The target is a tetratricopeptide repeat protein from Methanospirillum sp., or possibly one domain of it: MLPAGIATASPGLEGPVVDAVSFYNQAVDAAENGSYEEALVLVDKSLQIKPDFYLAQITKAGLLSRKGDYDEAEVLLKKAEQNHKDNPYILAAMASLYIET

The starting design is a 93-residue minibinder: SKIEKLLKKGEKIKKDPRPDSPNMLKIIKEFVKELKKNINKEAFESLMQAYVKLVNYVKETGKASKEAKDLIKEMKEFIDEKGYKFLKIKDEQ

Predicted starting complex, target first:
């Protein structure tokens, strides 16, 4: 009898976009638990699958800002803003970075 | 309704040219309190726009009361706490 978790694994059915979302959600959960290095690894996996995923870009920028890597965070948020003009979530993240510097 | 009143307050905050005035800071603080009780995505987006406006005004003018700085910190913490809940993609599709 197989463990239930193994039987439900079907990466081919979800496709690449679902995998990017899954890694993003895991990164958010890790960050909420204080596991910031794990969160950064997970969000990078999400962005490797979907490079223009602005939710993951915002999360990574927050993690970078936490590490003091403000220049990298700014570059990342500016790229997200270029592709998604007037997005309130991106603009709020940029404002948060602005007050850190 | 409570939601309609909340959304109208958000619009007033976005339109005010002096987001750092004592009266406007009080209005924003009440808006945050009510939003915490009755979380709503559209109102939360209005909060983020108000936050951006207040932050930019304070940084660009170089003048911020302690009250404005404290409110910015409170808004940032709330956005950080709840923003992920609106940004997480639900698995119900």
């Amino acid at each position: 009898m197989l463990p239930a978790g193994i039987a439900t694994a079907s990466p081919g059915l979800e496709g690449p976009v679902v995998d990017a979302v899954s890694f993003y959600n895991q990164a958010v959960d890790a960050a909420e638990n204080g596991s910031y290095e794990e969160a950064l690894v997970l969000v990078d996996k999400s962005l490797q699958i979907k490079p223009d995923f602005y939710l993951a870009q915002i999360t990574k920028a927050g993690l970078l800002s936490r590490k003091g890597d403000y220049d990298e965070a700014e570059v990342l948020l500016k790229k997200a803003e270029q592709n998604h003009k007037d997005n309130p979530y991106i603009l709020a993240a940029m404002a948060s970075l602005y007050i850190e510097t | 309704s409570k939601i309609e009143k909340l959304l109208k307050k958000g619009e007033k905050i976005k339109k005010d040219p002096r987001p750092d005035s004592p009266n406007m800071l009080k209005i924003i603080k009440e808006f945050v309190k009510e939003l915490k009780k009755n979380i709503n995505k559209e109102a939360f987006e209005s909060l983020m726009q108000a936050y951006v406006k207040l932050v930019n005004y304070v940084k660009e003018t170089g003048k911020a009361s302690k009250e404005a700085k404290d409110l910015i910190k409170e808004m940032k913490e709330f956005i950080d706490e709840k923003g992920y809940k609106f940004l997480k993609i639900k698995d119900e599709q």

The binder's third helix lies along the target from P88 to I99, with binder Y51 hydrogen bonding to target S96. Its fourth helix and the following loop reach a second patch, including target V21, N25, V28, D29, F53 and L55. All structures and outcomes here are computer predictions, with no experimental confirmation. Substitutions always name binder residues, and each design is compared with the baseline, the best design so far.

Binder K88, in the loop, touches target N25 and forms a salt bridge with D29. What does K88R do? Predicted binding is about unchanged, so the baseline stays. Arginine rests on target V28 and pairs with both D29 and E32, but the extra bridge brings no evident gain.

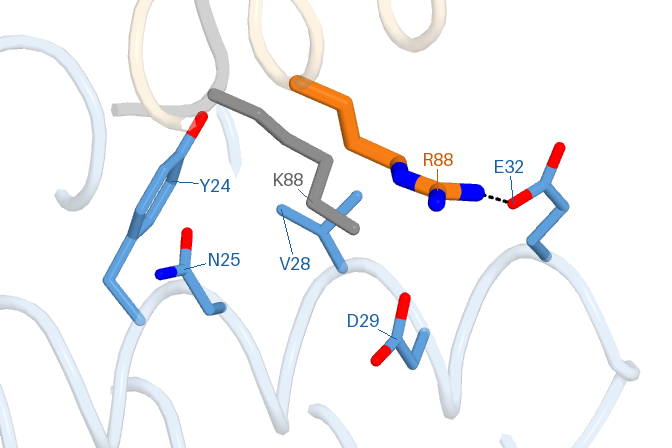
K88R near target N25, V28, D29 and E32, with the old side chain gray, the new one orange and target residues blue. The close-ups each come from a single predicted structure, whose polar contacts are dashed; the text follows the consensus of the predictions, so the two can differ.

Besides its hydrogen bond, binder Y51 lies against target A92 and A95. How does Y51E fare? It is a far poorer predicted binder, and the complex has no reliable arrangement. Glutamate probably cannot replace a broad ring on these small side chains, and burying its charge would be costly.

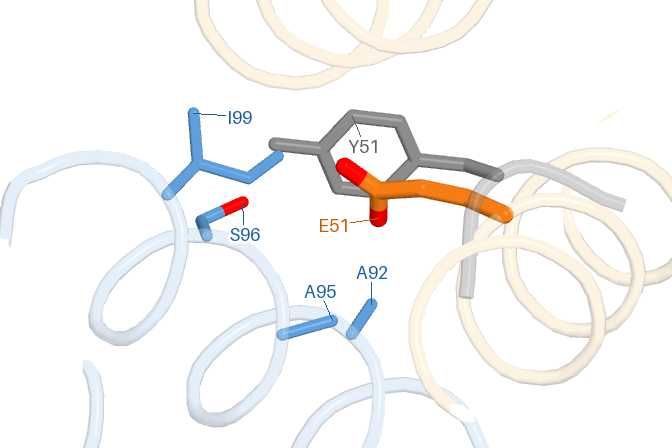
Y51E with target A92, A95, S96 and I99.

Binder M48 sits against target P88, Y89 and A92, while K76, in the fourth helix, grazes target S96, I99 and E100. What follows from M48Y+Y51S+K76D, which also replaces that tyrosine? The design is a much poorer predicted binder and cannot be placed with confidence. Losing the ring at 51 is a plausible cause, though the three effects cannot be separated.

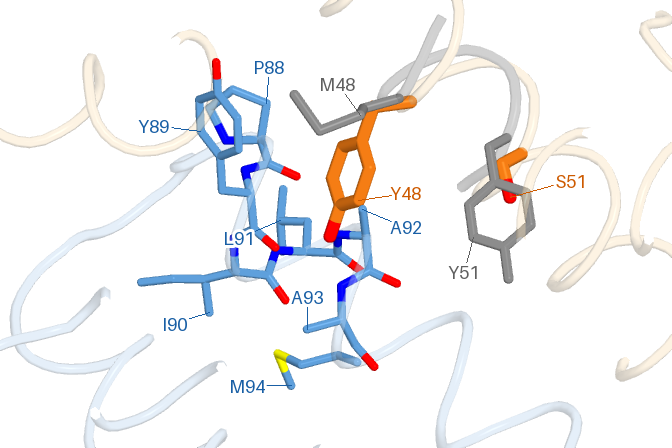
M48Y+Y51S laid onto the earlier design's pose, near target P88, Y89 and A92.

Binder Q49 and G83 have no lasting contact with the target. What if they change along with that methionine, in M48L+Q49E+G83K? This is a better predicted binder and becomes the baseline. Leucine keeps methionine's partners, E49 brushes target P88, and K83 makes no steady contact. Elsewhere, binder E45 gains a hydrogen bond to target Y89, binder F86 meets the same ring, and binder Y84 reaches target A31. The interface may settle more snugly, but no single substitution can take the credit.

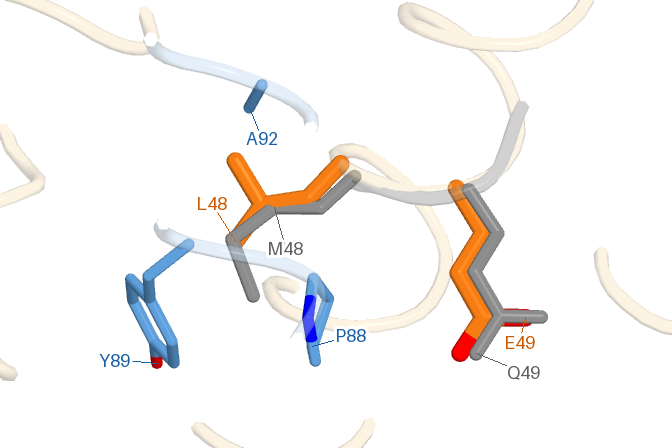
M48L+Q49E beside target P88, Y89 and A92.

Binder F44, in the third helix, also rests on target Y89. Can F44K do the same job? It gives a poorer predicted binder. Lysine still touches the tyrosine, but binder E45 loses its hydrogen bond and F86 its contact there, even as K76 gains contacts elsewhere. The phenylalanine likely helps organize the cluster around target Y89.

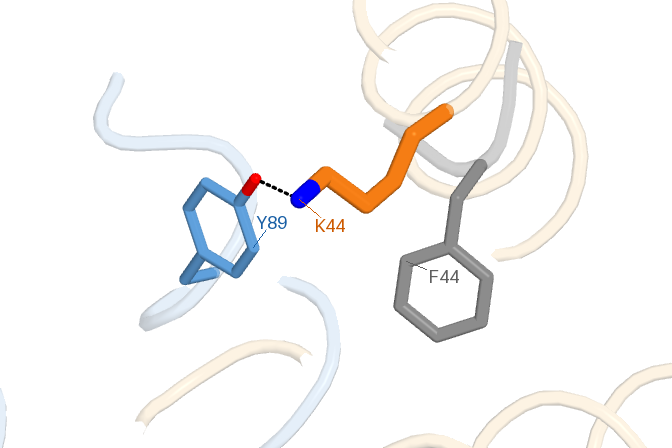
F44K beside target Y89.

In the loop, binder I89 touches target V21, Y24, F53 and L55, and its backbone hydrogen bonds to N25. What happens with I89R? The predicted binding holds about level, and the baseline stands. Arginine keeps only target V21 and L55, suggesting that the other contacts are dispensable or somehow offset.

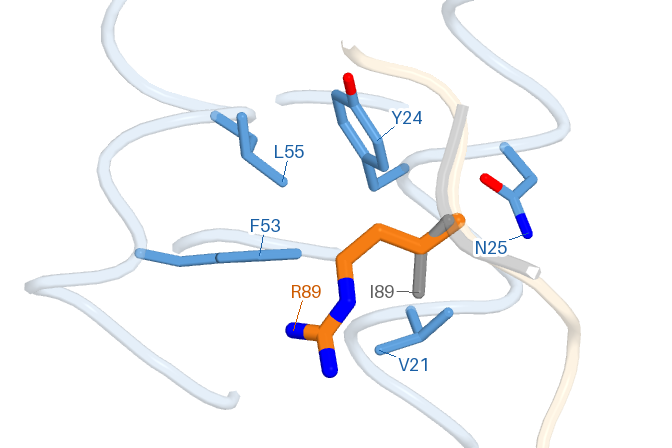
I89R with target V21, Y24, N25, F53 and L55.

Binder L48 meets target P88, Y89 and A92. How does the larger side chain of L48F compare? The result is a poorer predicted binder. Phenylalanine touches the same residues, but binder F86 loses target Y89, perhaps because the added bulk disturbs the neighboring packing.

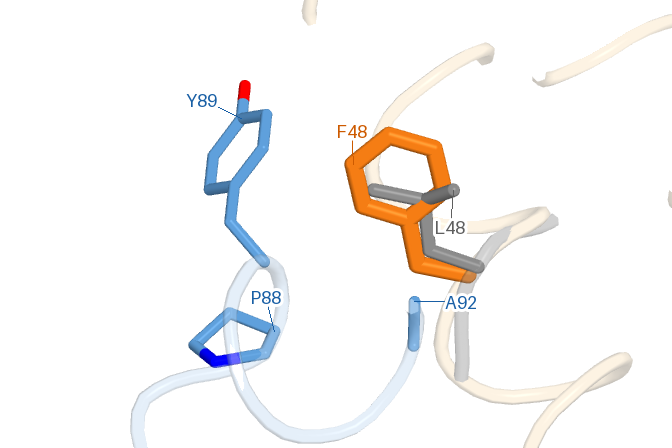
L48F against target P88, Y89 and A92.

Binder Y51 now contacts target A92, A95, S96 and I99, and still hydrogen bonds to S96. What is the effect of Y51F, which removes only the hydroxyl? Predicted binding is much the same, and tyrosine stays. Phenylalanine keeps all the packing without the hydrogen bond, so the ring appears to be what matters.

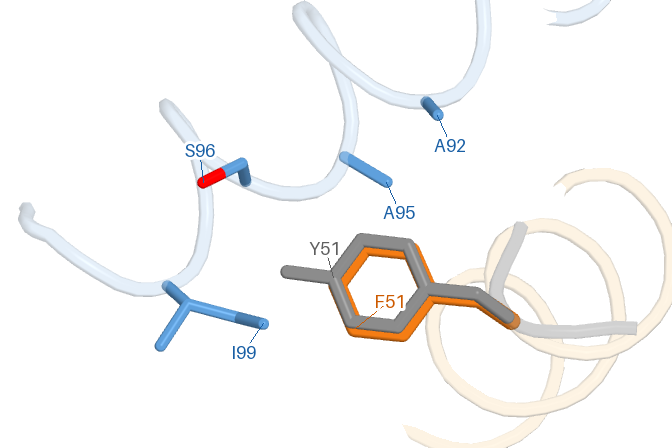
Y51F with target A92, A95, S96 and I99.

Binder E45 hydrogen bonds to target Y89, while L48 and Y51 cover the stretch from target P88 to I99. What comes of E45V+L48V+Y51E? A far poorer predicted binder emerges, with no dependable pose. Y51E did the same alone, so this says little about either valine.

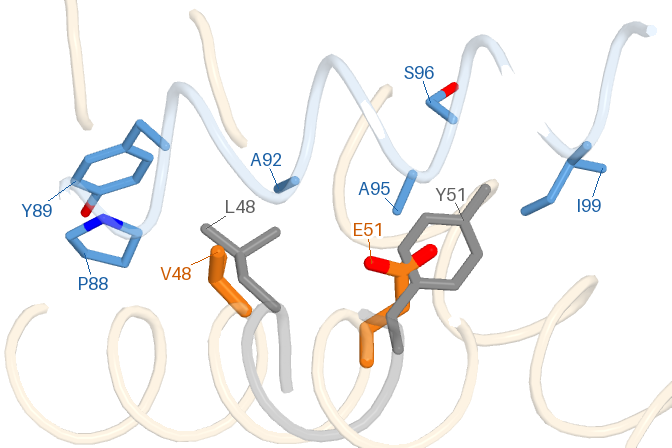
L48V+Y51E near target P88, Y89, A92, A95 and S96.

In the current baseline, binder K88 lies on target V28 and pairs with D29. What does K88R do in this setting? It makes a better predicted binder and is carried forward. Arginine adds contact with target N25 and a salt bridge to E32, while binder K76 settles against target S96. Its broad charged group plausibly suits the two acids, but it bridged both earlier without benefit, so the gain seems to depend on the surrounding sequence.

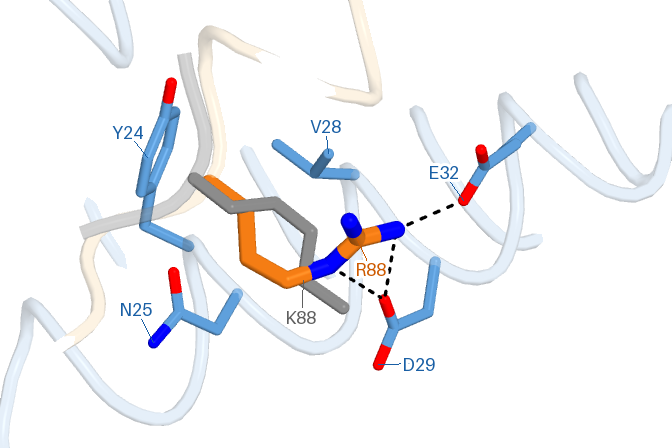
K88R with target N25, V28, D29 and E32.

Along the third helix, binder L48 covers target P88, Y89 and A92, E49 skims P88, and K59 leans on Y98. How does L48K+E49F+K59Y turn out? It is a much poorer predicted binder. Each new residue keeps the old partners, but binder F44 loses target Y89. A charge in the nonpolar site at 48 may be responsible, though it is not tested alone.

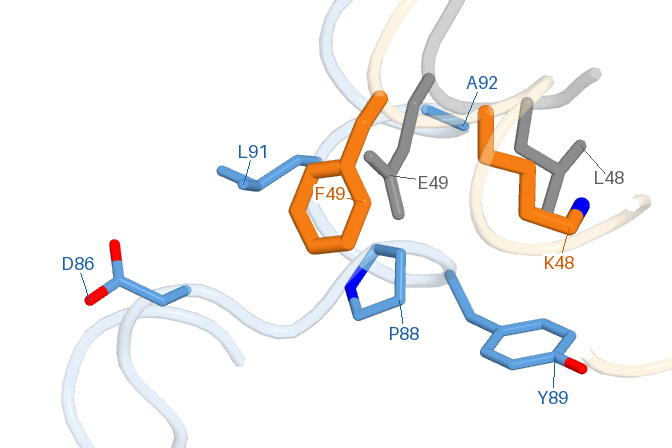
L48K+E49F near target P88, Y89 and A92.

Binder I89 still spans target V21, Y24, F53 and L55. Does I89V, one carbon smaller, change anything? Predicted binding hardly moves, so isoleucine remains. Valine keeps target V21, Y24 and the backbone bond to N25. As with arginine, losing some contacts seems tolerable here.

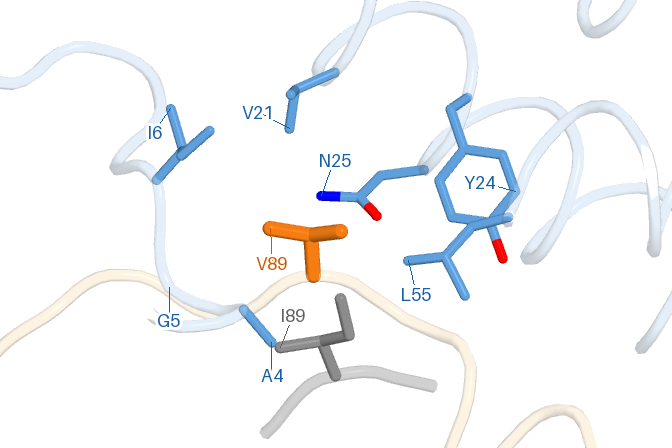
I89V beside target V21, Y24, N25 and L55.

Binder V52 touches target L91 and A92, K85 only grazes target E32, and I89 occupies its nonpolar patch. What about V52I+K85F+I89L? Together they yield a poorer predicted binder. I52 additionally reaches target P88, while F85 and L89 make no steady contact. Either the disengaged loop or extra bulk at 52 could contribute.

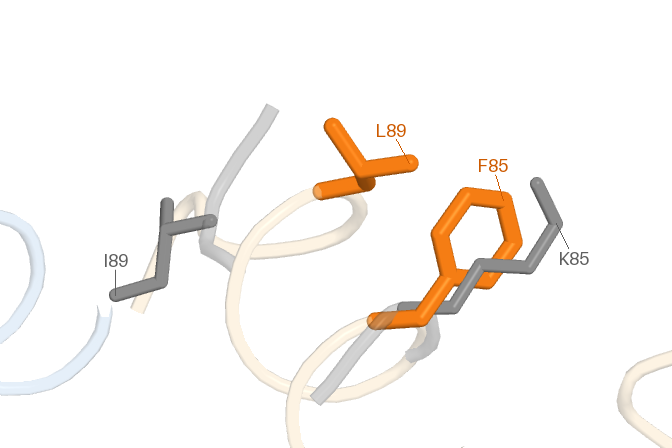
K85F+I89L, with the old binder laid onto the new pose and no target residue close enough to draw.

Binder K59 rests against target Y98. How does K59L perform? This design is a poorer predicted binder. Leucine touches target I99 instead, so lysine's longer reach to the aromatic ring may be useful.

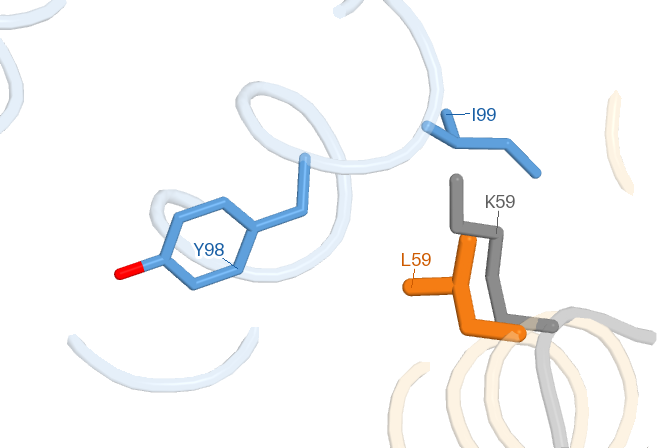
K59L near target Y98 and I99.

Binder K76 touches target S96 and forms a salt bridge with E100. What does reversing its charge with K76E bring? The outcome is a poorer predicted binder. Glutamate only brushes target S96 and I99, and binder Y51 loses its hydrogen bond. Repulsion from target E100 is a likely reason.

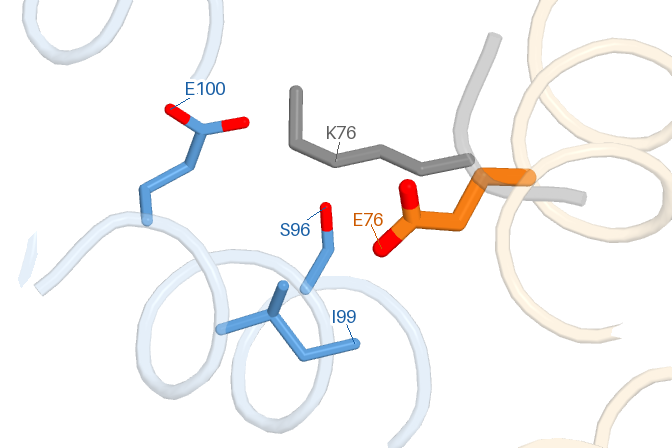
K76E with target S96, I99 and E100.

Binder V52 lies against target L91 and A92. What happens when V52A shrinks it? The design is a better predicted binder and becomes the baseline. Alanine touches only target L91, and binder E49 now sits against target P88. A smaller side chain may let the helix seat more comfortably. The contacts alone do not explain the gain, since binder E45 loses its hydrogen bond and K76 its salt bridge.

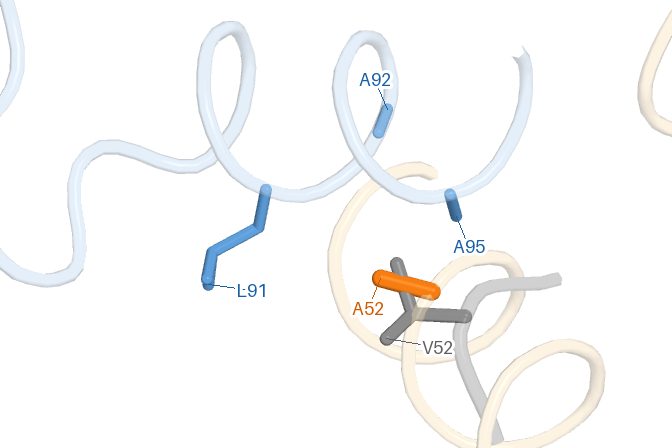
V52A beside target L91, A92 and A95.

The best design carries M48L+Q49E+V52A+G83K+K88R. It is a far better predicted binder than the start, with a confidently modelled interface.

Its sequence is: SKIEKLLKKGEKIKKDPRPDSPNMLKIIKEFVKELKKNINKEAFESLLEAYAKLVNYVKETGKASKEAKDLIKEMKEFIDEKKYKFLRIKDEQ

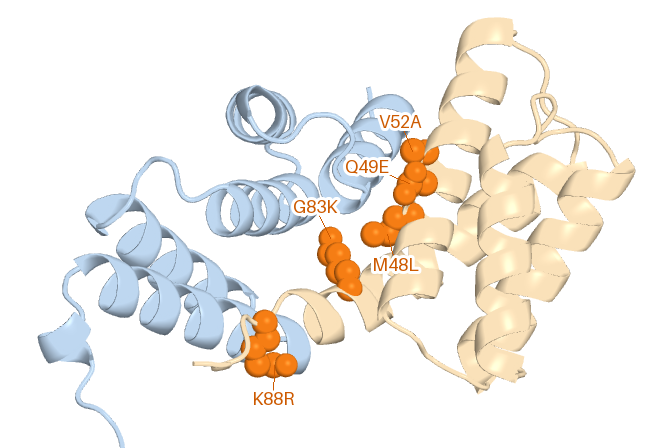
The whole final complex, with the target pale blue, the binder pale orange and side chains that differ from the start as orange spheres.

For this target, the predictions favor a binder whose third helix lays a well-fitted nonpolar face along target P88 to I99. That means an aromatic ring at binder 51, with the hydroxyl optional, phenylalanine at 44 against target Y89, leucine rather than phenylalanine at 48, and a small alanine at 52. Around this core, they favor lysine over leucine at binder 59 near target Y98 and, in the improved sequence, arginine at 88 facing target D29 and E32. Binder 89 is more forgiving, accepting isoleucine, valine or arginine. The predictions argue against glutamate at binder 51 above all, and also against lysine at 44 and an acid at 76, beside target E100.